# Reviewing a minibinder against a DUF5025 protein

The surface covered by the binder was a stretch of β-strands rich in arginine and lysine, bordered by loops carrying aromatic and other nonpolar side chains. It belonged to a DUF5025 domain-containing protein from Flavobacteriaceae. The starting binder, 65 residues in three helices, laid its third helix across the strands and reached the loops with the other two.

Target sequence: MKTAKLFLVILIAIAIQSCSSDSDIDPEPTIDNRNGIHYKGVFYPLNTAIIRKKEFNVWNRGPSVYIRLFNADPLFNADDPFITHPKWLDINKFSFFYEATEVTTRTITPVPHYNMRINTGYDPSNIHLATTILRDYTVRPENIAVASIVHINAISADEIDLDFEFTRPDGEIITGRYKGSYSDVSTED

Starting binder: MTRKEFIRAVVEHEFKLKGAPQEYFDEMYEKSVKLFSKKPTIPSFLMREIIEDEVDELLIAIAEQ

Computed backbone of the complex, before any changes:
């Protein structure tokens, strides 16, 4: 029996023993189908996706695909005064990038760089440091994944379906998935 | 604040947060201004996210030296 579904099946089996005997159920693992990440036993919803494709970045590296997942819609109107940008304070993010010119159905392993940001804020009016519970930089040895895999299961003009797993040097694992719409915000050279 | 002032503030923040070498600051700032020069309606949040990626790319390039 599977571990997560085992807990549910054990509780259900206790109730079923008091109620019915007519079902032979082979439990399957409970799959969390919510968009977001699991880290250290906590789920962080990330319900918005942004994709950026760049042939060369400003440091002449690339081509690259950047995939960003957020818990909020980052596309505010162009006239937003920076001080009316309240979503900055509670925006959680998981993002990664890899060498490619396009997003296609494929498996990518390893994915060399990722960023994770939990309860991060930014105040552009006074350059105060955001309060950050967790922020991984792609070059810090304590944060660079020792193993990583990304599955792009499907992509169309309207929807992307992906899942991933990143193993940190301390052995903690970030897992996540996203299926939904996305915004393509690619920047031309 | 102006767009250029915002871009400078984001680059300053990312450099301080990530410990980026200050000799790259002016180049990062100027490349960022150029990057958005053809995008007058890009949301400020998205400019911040793109600058964060470009600072990450700088740090990776430095580490690869």
């Amino acid at each position: 029996m599977k571990t997560a579904k085992l807990f549910l099946v054990i509780l259900i089996a206790i109730a079923i023993q008091s109620c019915s005997s007519d079902s032979d159920i082979d439990p399957e693992p409970t799959i969390d189908n919510r968009n977001g990440i699991h880290y250290k036993g906590v789920f962080y919803p990330l319900n918005t996706a942004i994709i950026r494709k760049k042939e060369f970045n400003v440091w002449n590296r690339g081509p690259s695909v950047y995939i960003r997942l957020f818990n909020a819609d980052p596309l505010f109107n162009a006239d937003d005064p920076f001080i009316t940008h309240p979503k900055w304070l509670d925006i959680n993010k998981f993002s990664f990038f890899y060498e490619a010119t396009e997003v296609t159905t494929r498996t990518i392993t390893p994915v060399p760089h990722y960023n994770m940001r939990i309860n991060t804020g930014y105040d552009p009016s006074n350059i105060h440091l955001a309060t950050t519970i967790l922020r991984d930089y792609t070059v810090r040895p304590e944060n660079i994944a020792v193993a990583s895999i990304v599955h792009i299961n499907a992509i169309s003009a309207d929807e992307i379906d992906l899942d991933f797993e990143f193993t940190r040097p301390d052995g903690e694992i970030i897992t996540g998935r996203y299926k939904g719409s996305y915004s393509d915000v690619s920047t031309e050279d | 604040m102006t767009r250029k002032e915002f871009i400078r503030a984001v680059v300053e923040h990312e450099f301080k947060l990530k410990g980026a070498p200050q000799e790259y600051f002016d180049e990062m700032y100027e490349k960022s201004v150029k990057l958005f020069s053809k995008k007058p309606t890009i949301p400020s949040f998205l400019m911040r996210e793109i600058i964060e990626d470009e600072v990450d790319e700088l740090l990776i390039a430095i580490a690869e030296q």

All structures and binding changes here were computed by prediction, and none was measured. Each candidate was made from, and compared with, the baseline, meaning the best design up to that point. Substitutions were always in the binder, and their contact partners belong to the target.

## Phenylalanine 6 to valine

Phe6, in the first helix, rested against target Phe82. Taken on its own, valine appeared neutral for predicted binding. It only grazed Pro81, suggesting that the aromatic pairing contributed little.

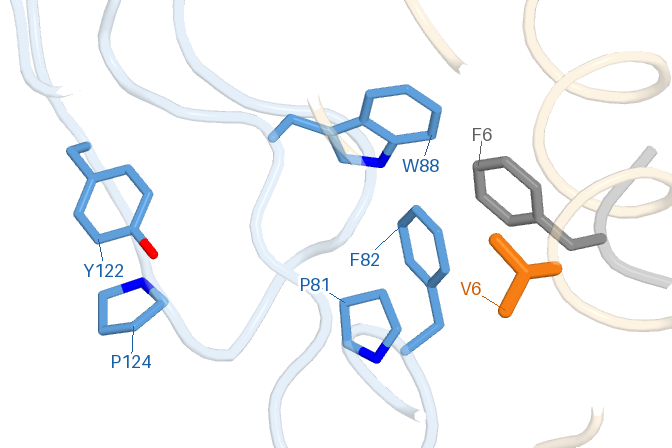
Phenylalanine 6 to valine near target Pro81 and Phe82, with the old side chain gray, the new one orange and target residues blue. Here and below, any dashes link polar atoms that lie close in one sampled model; only those that persist from model to model count as bonds in the text.

## Glutamate 49 to serine

Glu49, in the third helix, lay against target Phe70 and formed salt bridges with Lys93 and Arg117. The sequence containing serine was predicted to bind about as tightly as the baseline. Ser49 still touched Phe70 and hydrogen-bonded to Arg68 and Lys93, which may have offset the lost charge pairs.

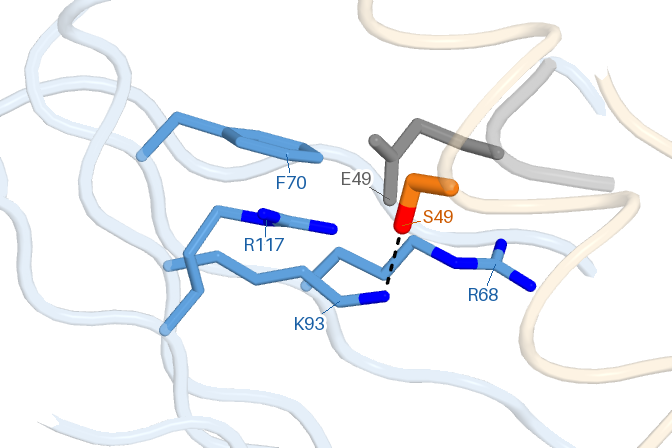
Glutamate 49 to serine among target Arg68, Phe70, Lys93 and Arg117.

## Glutamate 52 to proline

Glu52, midway along the third helix, paired with target Lys93, Arg117 and Arg135. Relative to the baseline, proline made a far poorer predicted binder. The candidate could not be placed reliably on the target. Proline removes both the charge and a backbone hydrogen-bond donor that a helix needs, and either loss could have been responsible.

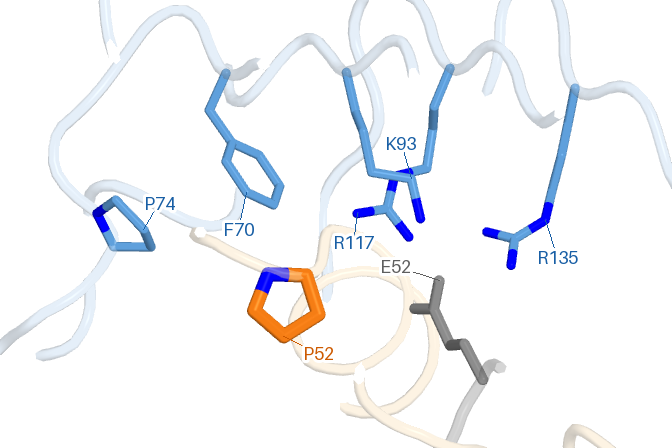
Glutamate 52 to proline, overlaid on the earlier pose beside target Lys93, Arg117 and Arg135.

## Glutamate 57 to arginine

Further along that helix, Glu57 formed a salt bridge with target Arg61, hydrogen-bonded to Asn57 and Tyr66, and touched Phe97. Arginine left the modelled hold about as it was. It hydrogen-bonded to Ser64 and Tyr66 and lay against Tyr66 and Phe97. A long, flexible side chain could apparently find other partners here despite the reversed charge.

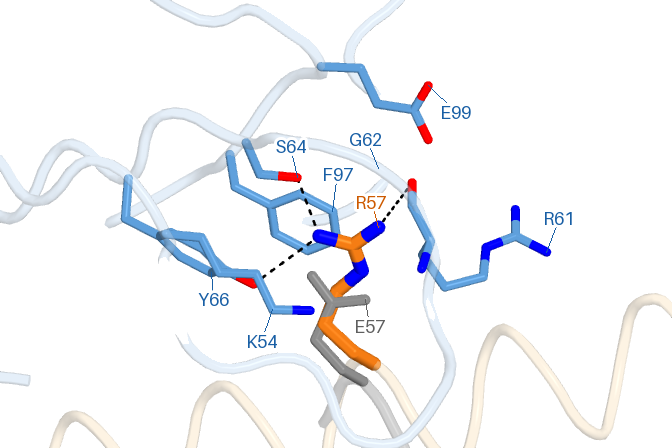
Glutamate 57 to arginine near target Arg61, Ser64, Tyr66 and Phe97.

## Glutamate 54 to isoleucine

Glu54, also in the third helix, paired with target Arg52 and contacted the loop from Asn57 to Trp59. By itself, isoleucine appeared neutral for computed binding. It settled against Val58 and Trp59 and kept the backbone hydrogen bond to Trp59, so nonpolar packing may have replaced the salt bridge.

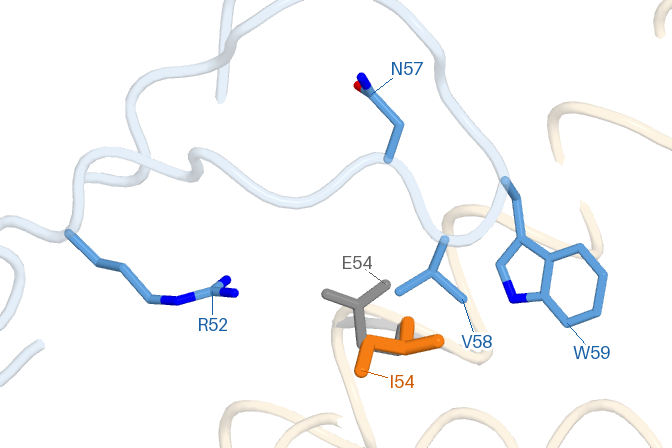
Glutamate 54 to isoleucine beside target Arg52, Val58 and Trp59.

## Phenylalanine 45 to methionine

Near the start of the third helix, Phe45 sat among target Phe70, Pro74, His85, Trp88 and Ile91. The sequence containing methionine was predicted to bind more tightly, and it became the baseline. Met45 touched only Pro74 and Trp88, while binder Glu49 gained a salt bridge and a backbone hydrogen bond with target Arg68. A flexible nonpolar chain perhaps let the helix seat better than the rigid ring had.

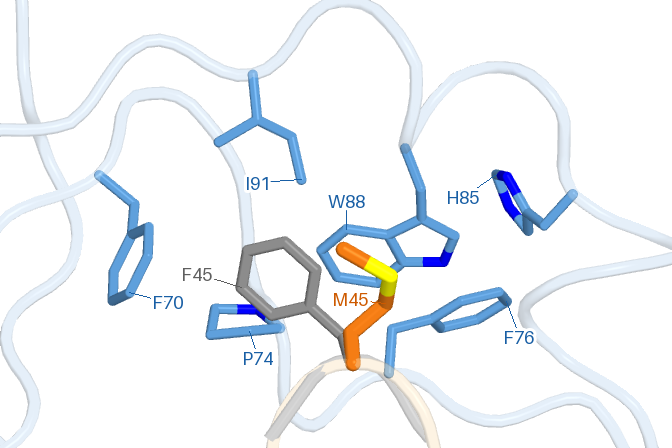
Phenylalanine 45 to methionine among target Phe70, Pro74, His85, Trp88 and Ile91.

## Glutamate 57 to aspartate

In the Met45 baseline, Glu57 engaged target Asn57, Arg61 and Tyr66. Shortening it to aspartate made an equivalent predicted binder. Asp57 kept those partners and added Lys54 and Trp59, but binder Glu64 lost its salt bridge to target Arg61. The gains and losses may have cancelled.

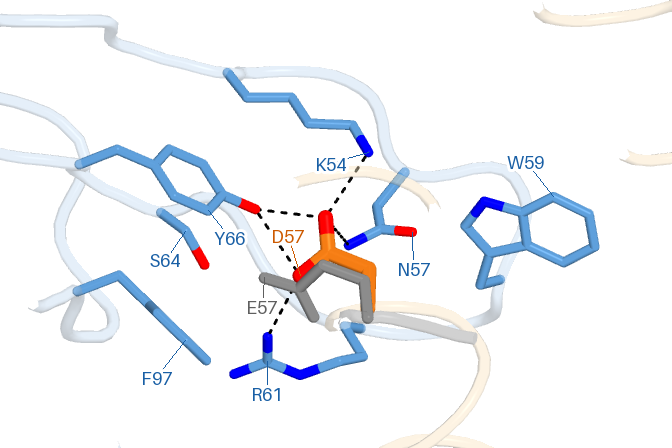
Glutamate 57 to aspartate near target Lys54, Asn57, Trp59, Arg61 and Tyr66.

## Lysine 39 to arginine

Lys39, in the loop before the third helix, touched target Thr187. Arginine left the predicted grip essentially unchanged. It formed salt bridges with Glu188 and Asp189 at the target's C-terminus, where likely mobility and exposure to water could have made such pairs worth little.

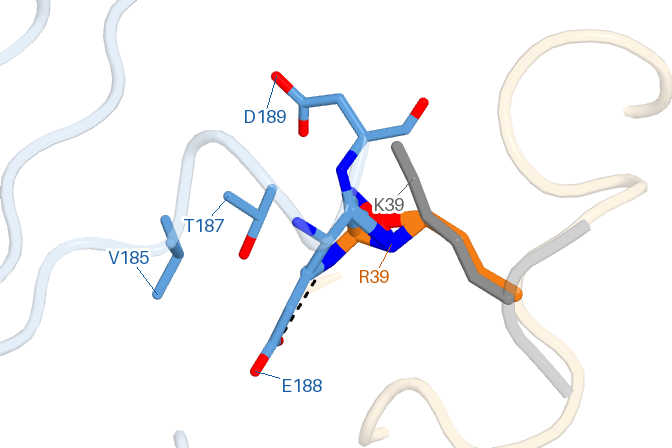
Lysine 39 to arginine beside target Thr187, Glu188 and Asp189.

## Isoleucine 50 to tyrosine, glutamate 52 to glycine and aspartate 53 to arginine

In the middle of the third helix, Ile50 leaned on target Arg52, Glu52 paired with Lys93 and Arg117, and Asp53 paired with Arg52 and Arg68 while touching Tyr66. Taken together, the substitutions appeared to strongly disfavor predicted binding.

The binder shifted position. Tyr50 kept its contact and added a hydrogen bond to the Val185 backbone, but Gly52 had no stable partner, and Arg53 faced the like charges of target Arg52 and Arg68. Lost charge complementarity was a likely cause, perhaps with helix weakening by glycine, though no substitution was isolated.

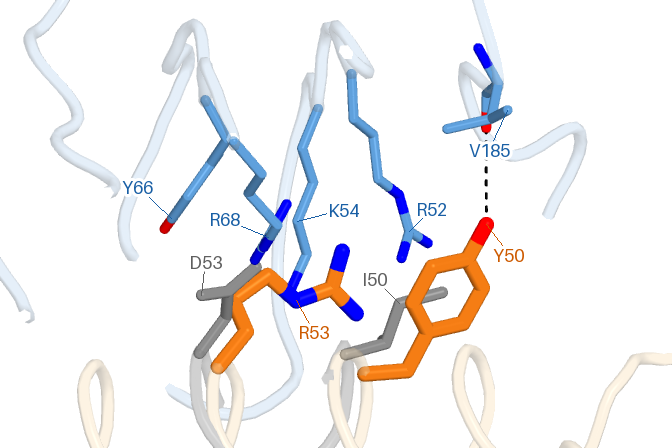
Aspartate 53 to arginine and isoleucine 50 to tyrosine near target Arg52, Tyr66, Arg68 and Val185.

## Leucine 46 to glycine, glutamate 57 to aspartate and isoleucine 60 to methionine

Along the third helix, Leu46 nestled against target Leu75 and Val185, Glu57 engaged Asn57, Arg61 and Tyr66, and Ile60 touched Arg61, Phe97 and His113. The sequence containing all three substitutions was predicted to bind much more loosely.

Gly46 merely brushed Pro74 and Leu75. Met60 kept the same partners, and Asp57, again paired with Lys54 and Arg61, had been neutral alone. Suspicion therefore fell on the glycine, which removed packing and favors helices poorly, but it was not tested separately.

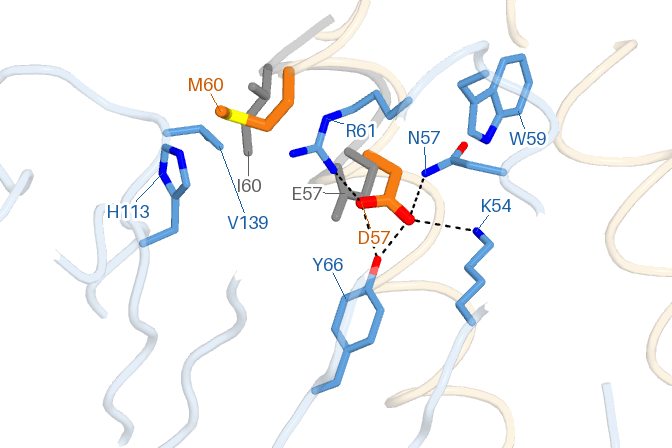
Glutamate 57 to aspartate and isoleucine 60 to methionine near target Lys54, Arg61, Tyr66 and His113.

## Methionine 1 to valine

Met1, at the binder's N-terminus, lay against target Phe82. Valine made a comparable predicted binder. It only skimmed Phe82, Ser125 and Ile127, suggesting that this chain end carried little of the interface.

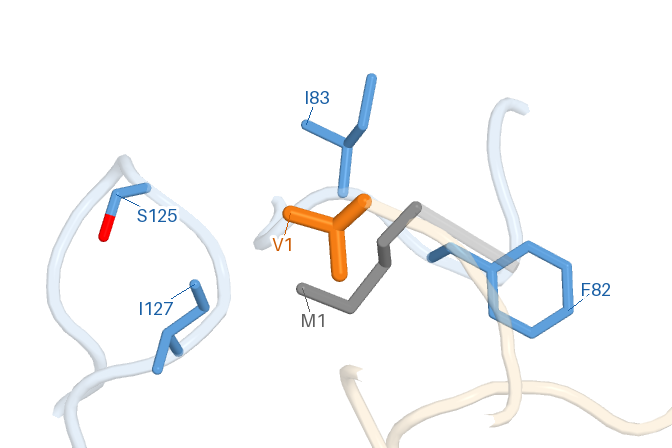
Methionine 1 to valine near target Phe82, Ser125 and Ile127.

## Leucine 46 to phenylalanine

Leu46 occupied the space by target Leu75 and Val185. Phenylalanine left the modelled hold looser than the baseline's. The ring instead contacted target Ile50 and Phe70, and binder Glu49 lost its backbone hydrogen bond to target Arg68. The bulkier side chain may have fitted poorly and nudged the helix.

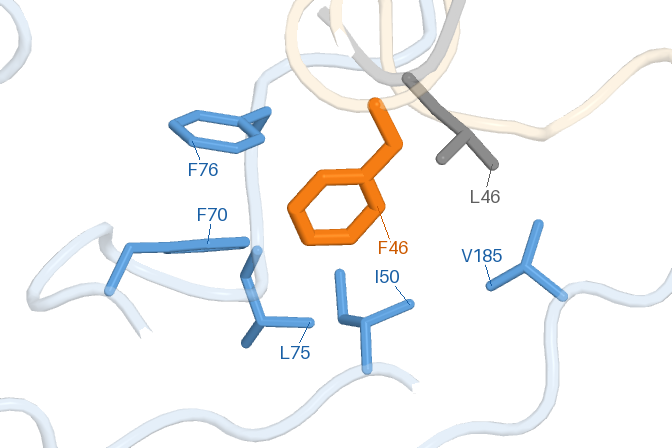
Leucine 46 to phenylalanine among target Ile50, Phe70, Leu75 and Val185.

## Phenylalanine 6 to methionine, proline 43 to tyrosine and serine 44 to leucine

Phe6 touched target Phe82, while Pro43 and Ser44, at the entry to the third helix, touched Leu75 and Pro81 respectively. As a set, the substitutions appeared to disfavor predicted binding severely. No dependable arrangement emerged, so contacts could not explain the result. Proline and serine often help start a helix, and bulky replacements may have disturbed that junction.

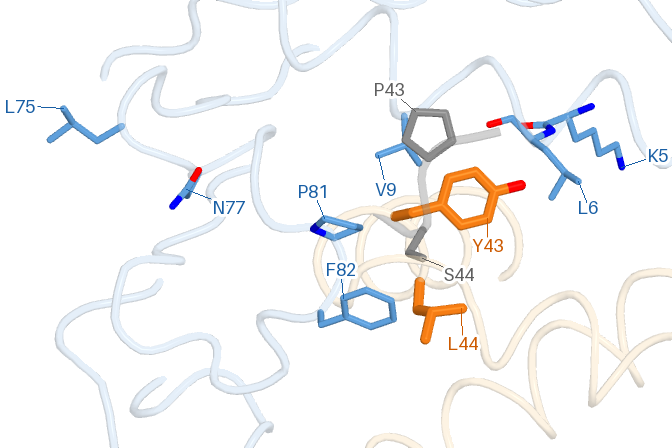
Proline 43 to tyrosine and serine 44 to leucine, shown with target Leu75, Asn77, Pro81 and Phe82.

## Proline 43 to valine, arginine 48 to glutamine and aspartate 53 to glutamate

Pro43 rested on target Leu75. In the third helix, Arg48 sat near the like charge of target Arg117, and Asp53 bridged Arg52 and Arg68. The sequence containing these substitutions was predicted to bind more loosely.

Gln48 shed the repulsion and touched Tyr122, but Val43 made only glancing contacts, and Glu53 kept Arg68 while losing Arg52. Binder Glu52 also lost target Lys93. These losses may have outweighed the relief, though their shares could not be separated.

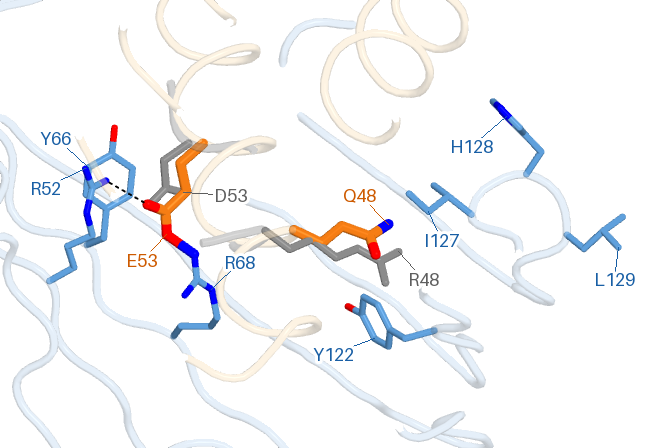
Aspartate 53 to glutamate and arginine 48 to glutamine near target Arg52, Tyr66, Arg68 and Tyr122.

## Methionine 1 to tyrosine

The baseline's Met1 still lay on target Phe82. Tyrosine made a predicted binder of about equal strength. It scarcely reached Ile83, which, like the valine result, suggested a peripheral position.

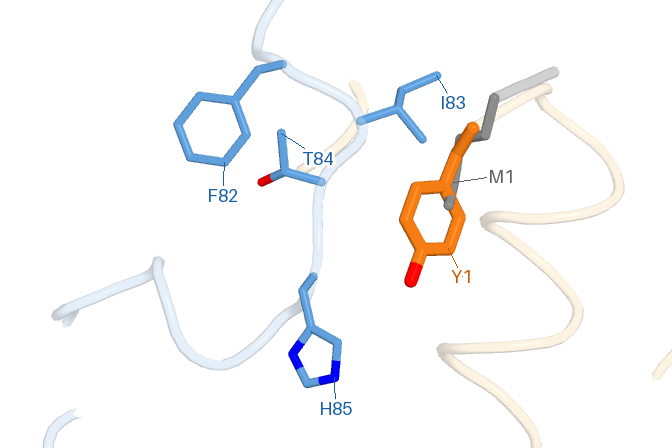
Methionine 1 to tyrosine near target Phe82 and Ile83.

## Lysine 31 to histidine, lysine 39 to arginine and glutamate 57 to aspartate

Lys31, in the second helix, lay across target Val58 and Trp59 and hydrogen-bonded to the Val58 backbone. Lys39 touched Thr187, and Glu57 engaged Asn57, Arg61 and Tyr66. Together, the substitutions left the predicted hold tighter, and the candidate became the baseline.

His31 kept the packing without the hydrogen bond, Arg39 bonded to the Val185 backbone, and Asp57 added Lys54 and Trp59. Binder Glu54 and Ala61 gained contacts with target Trp59, and binder Glu52 with target Asn115. Arg39 and Asp57 had each been neutral alone, and His31 was never isolated, so the gain could have come from the histidine or from the combination.

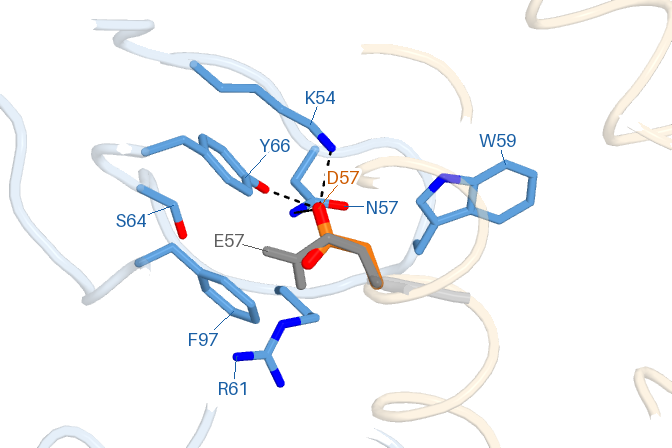
Glutamate 57 to aspartate among target Lys54, Asn57, Trp59, Arg61 and Tyr66.

## The design carried forward

That last candidate was the best overall, with a confidently predicted interface. It differed from the start by His31, Arg39, Met45 and Asp57.

Final binder: MTRKEFIRAVVEHEFKLKGAPQEYFDEMYEHSVKLFSKRPTIPSMLMREIIEDEVDDLLIAIAEQ

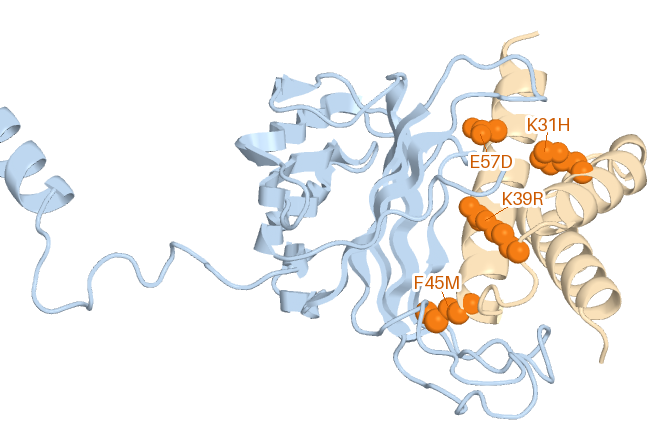
The final complex, with the target pale blue, the binder pale orange and side chains changed from the start as orange spheres.

## What the predictions favored

The predictions favored an intact third helix presenting acids to the basic strands: binder Glu52 toward target Lys93 and Arg117, and binder Asp53 toward target Arg52 and Arg68. Binder positions 49, 54 and 57 also met basic residues but individually tolerated losing their negative charge, while positions 1 and 6 accepted the single substitutions tried.

At the head of that helix, moderately sized nonpolar side chains were preferred: methionine at 45 against target Pro74 and Trp88, and leucine at 46 against Leu75 and Val185. Toward the other end, the best design surrounded target Trp59 with binder His31, Glu54, Asp57 and Ala61, among others.

The predictions argued against proline at 52 and phenylalanine at 46. On the weaker evidence of combined substitutions, they also discouraged glycine within the third helix, a positive charge at 53 and replacement of Pro43 or Ser44.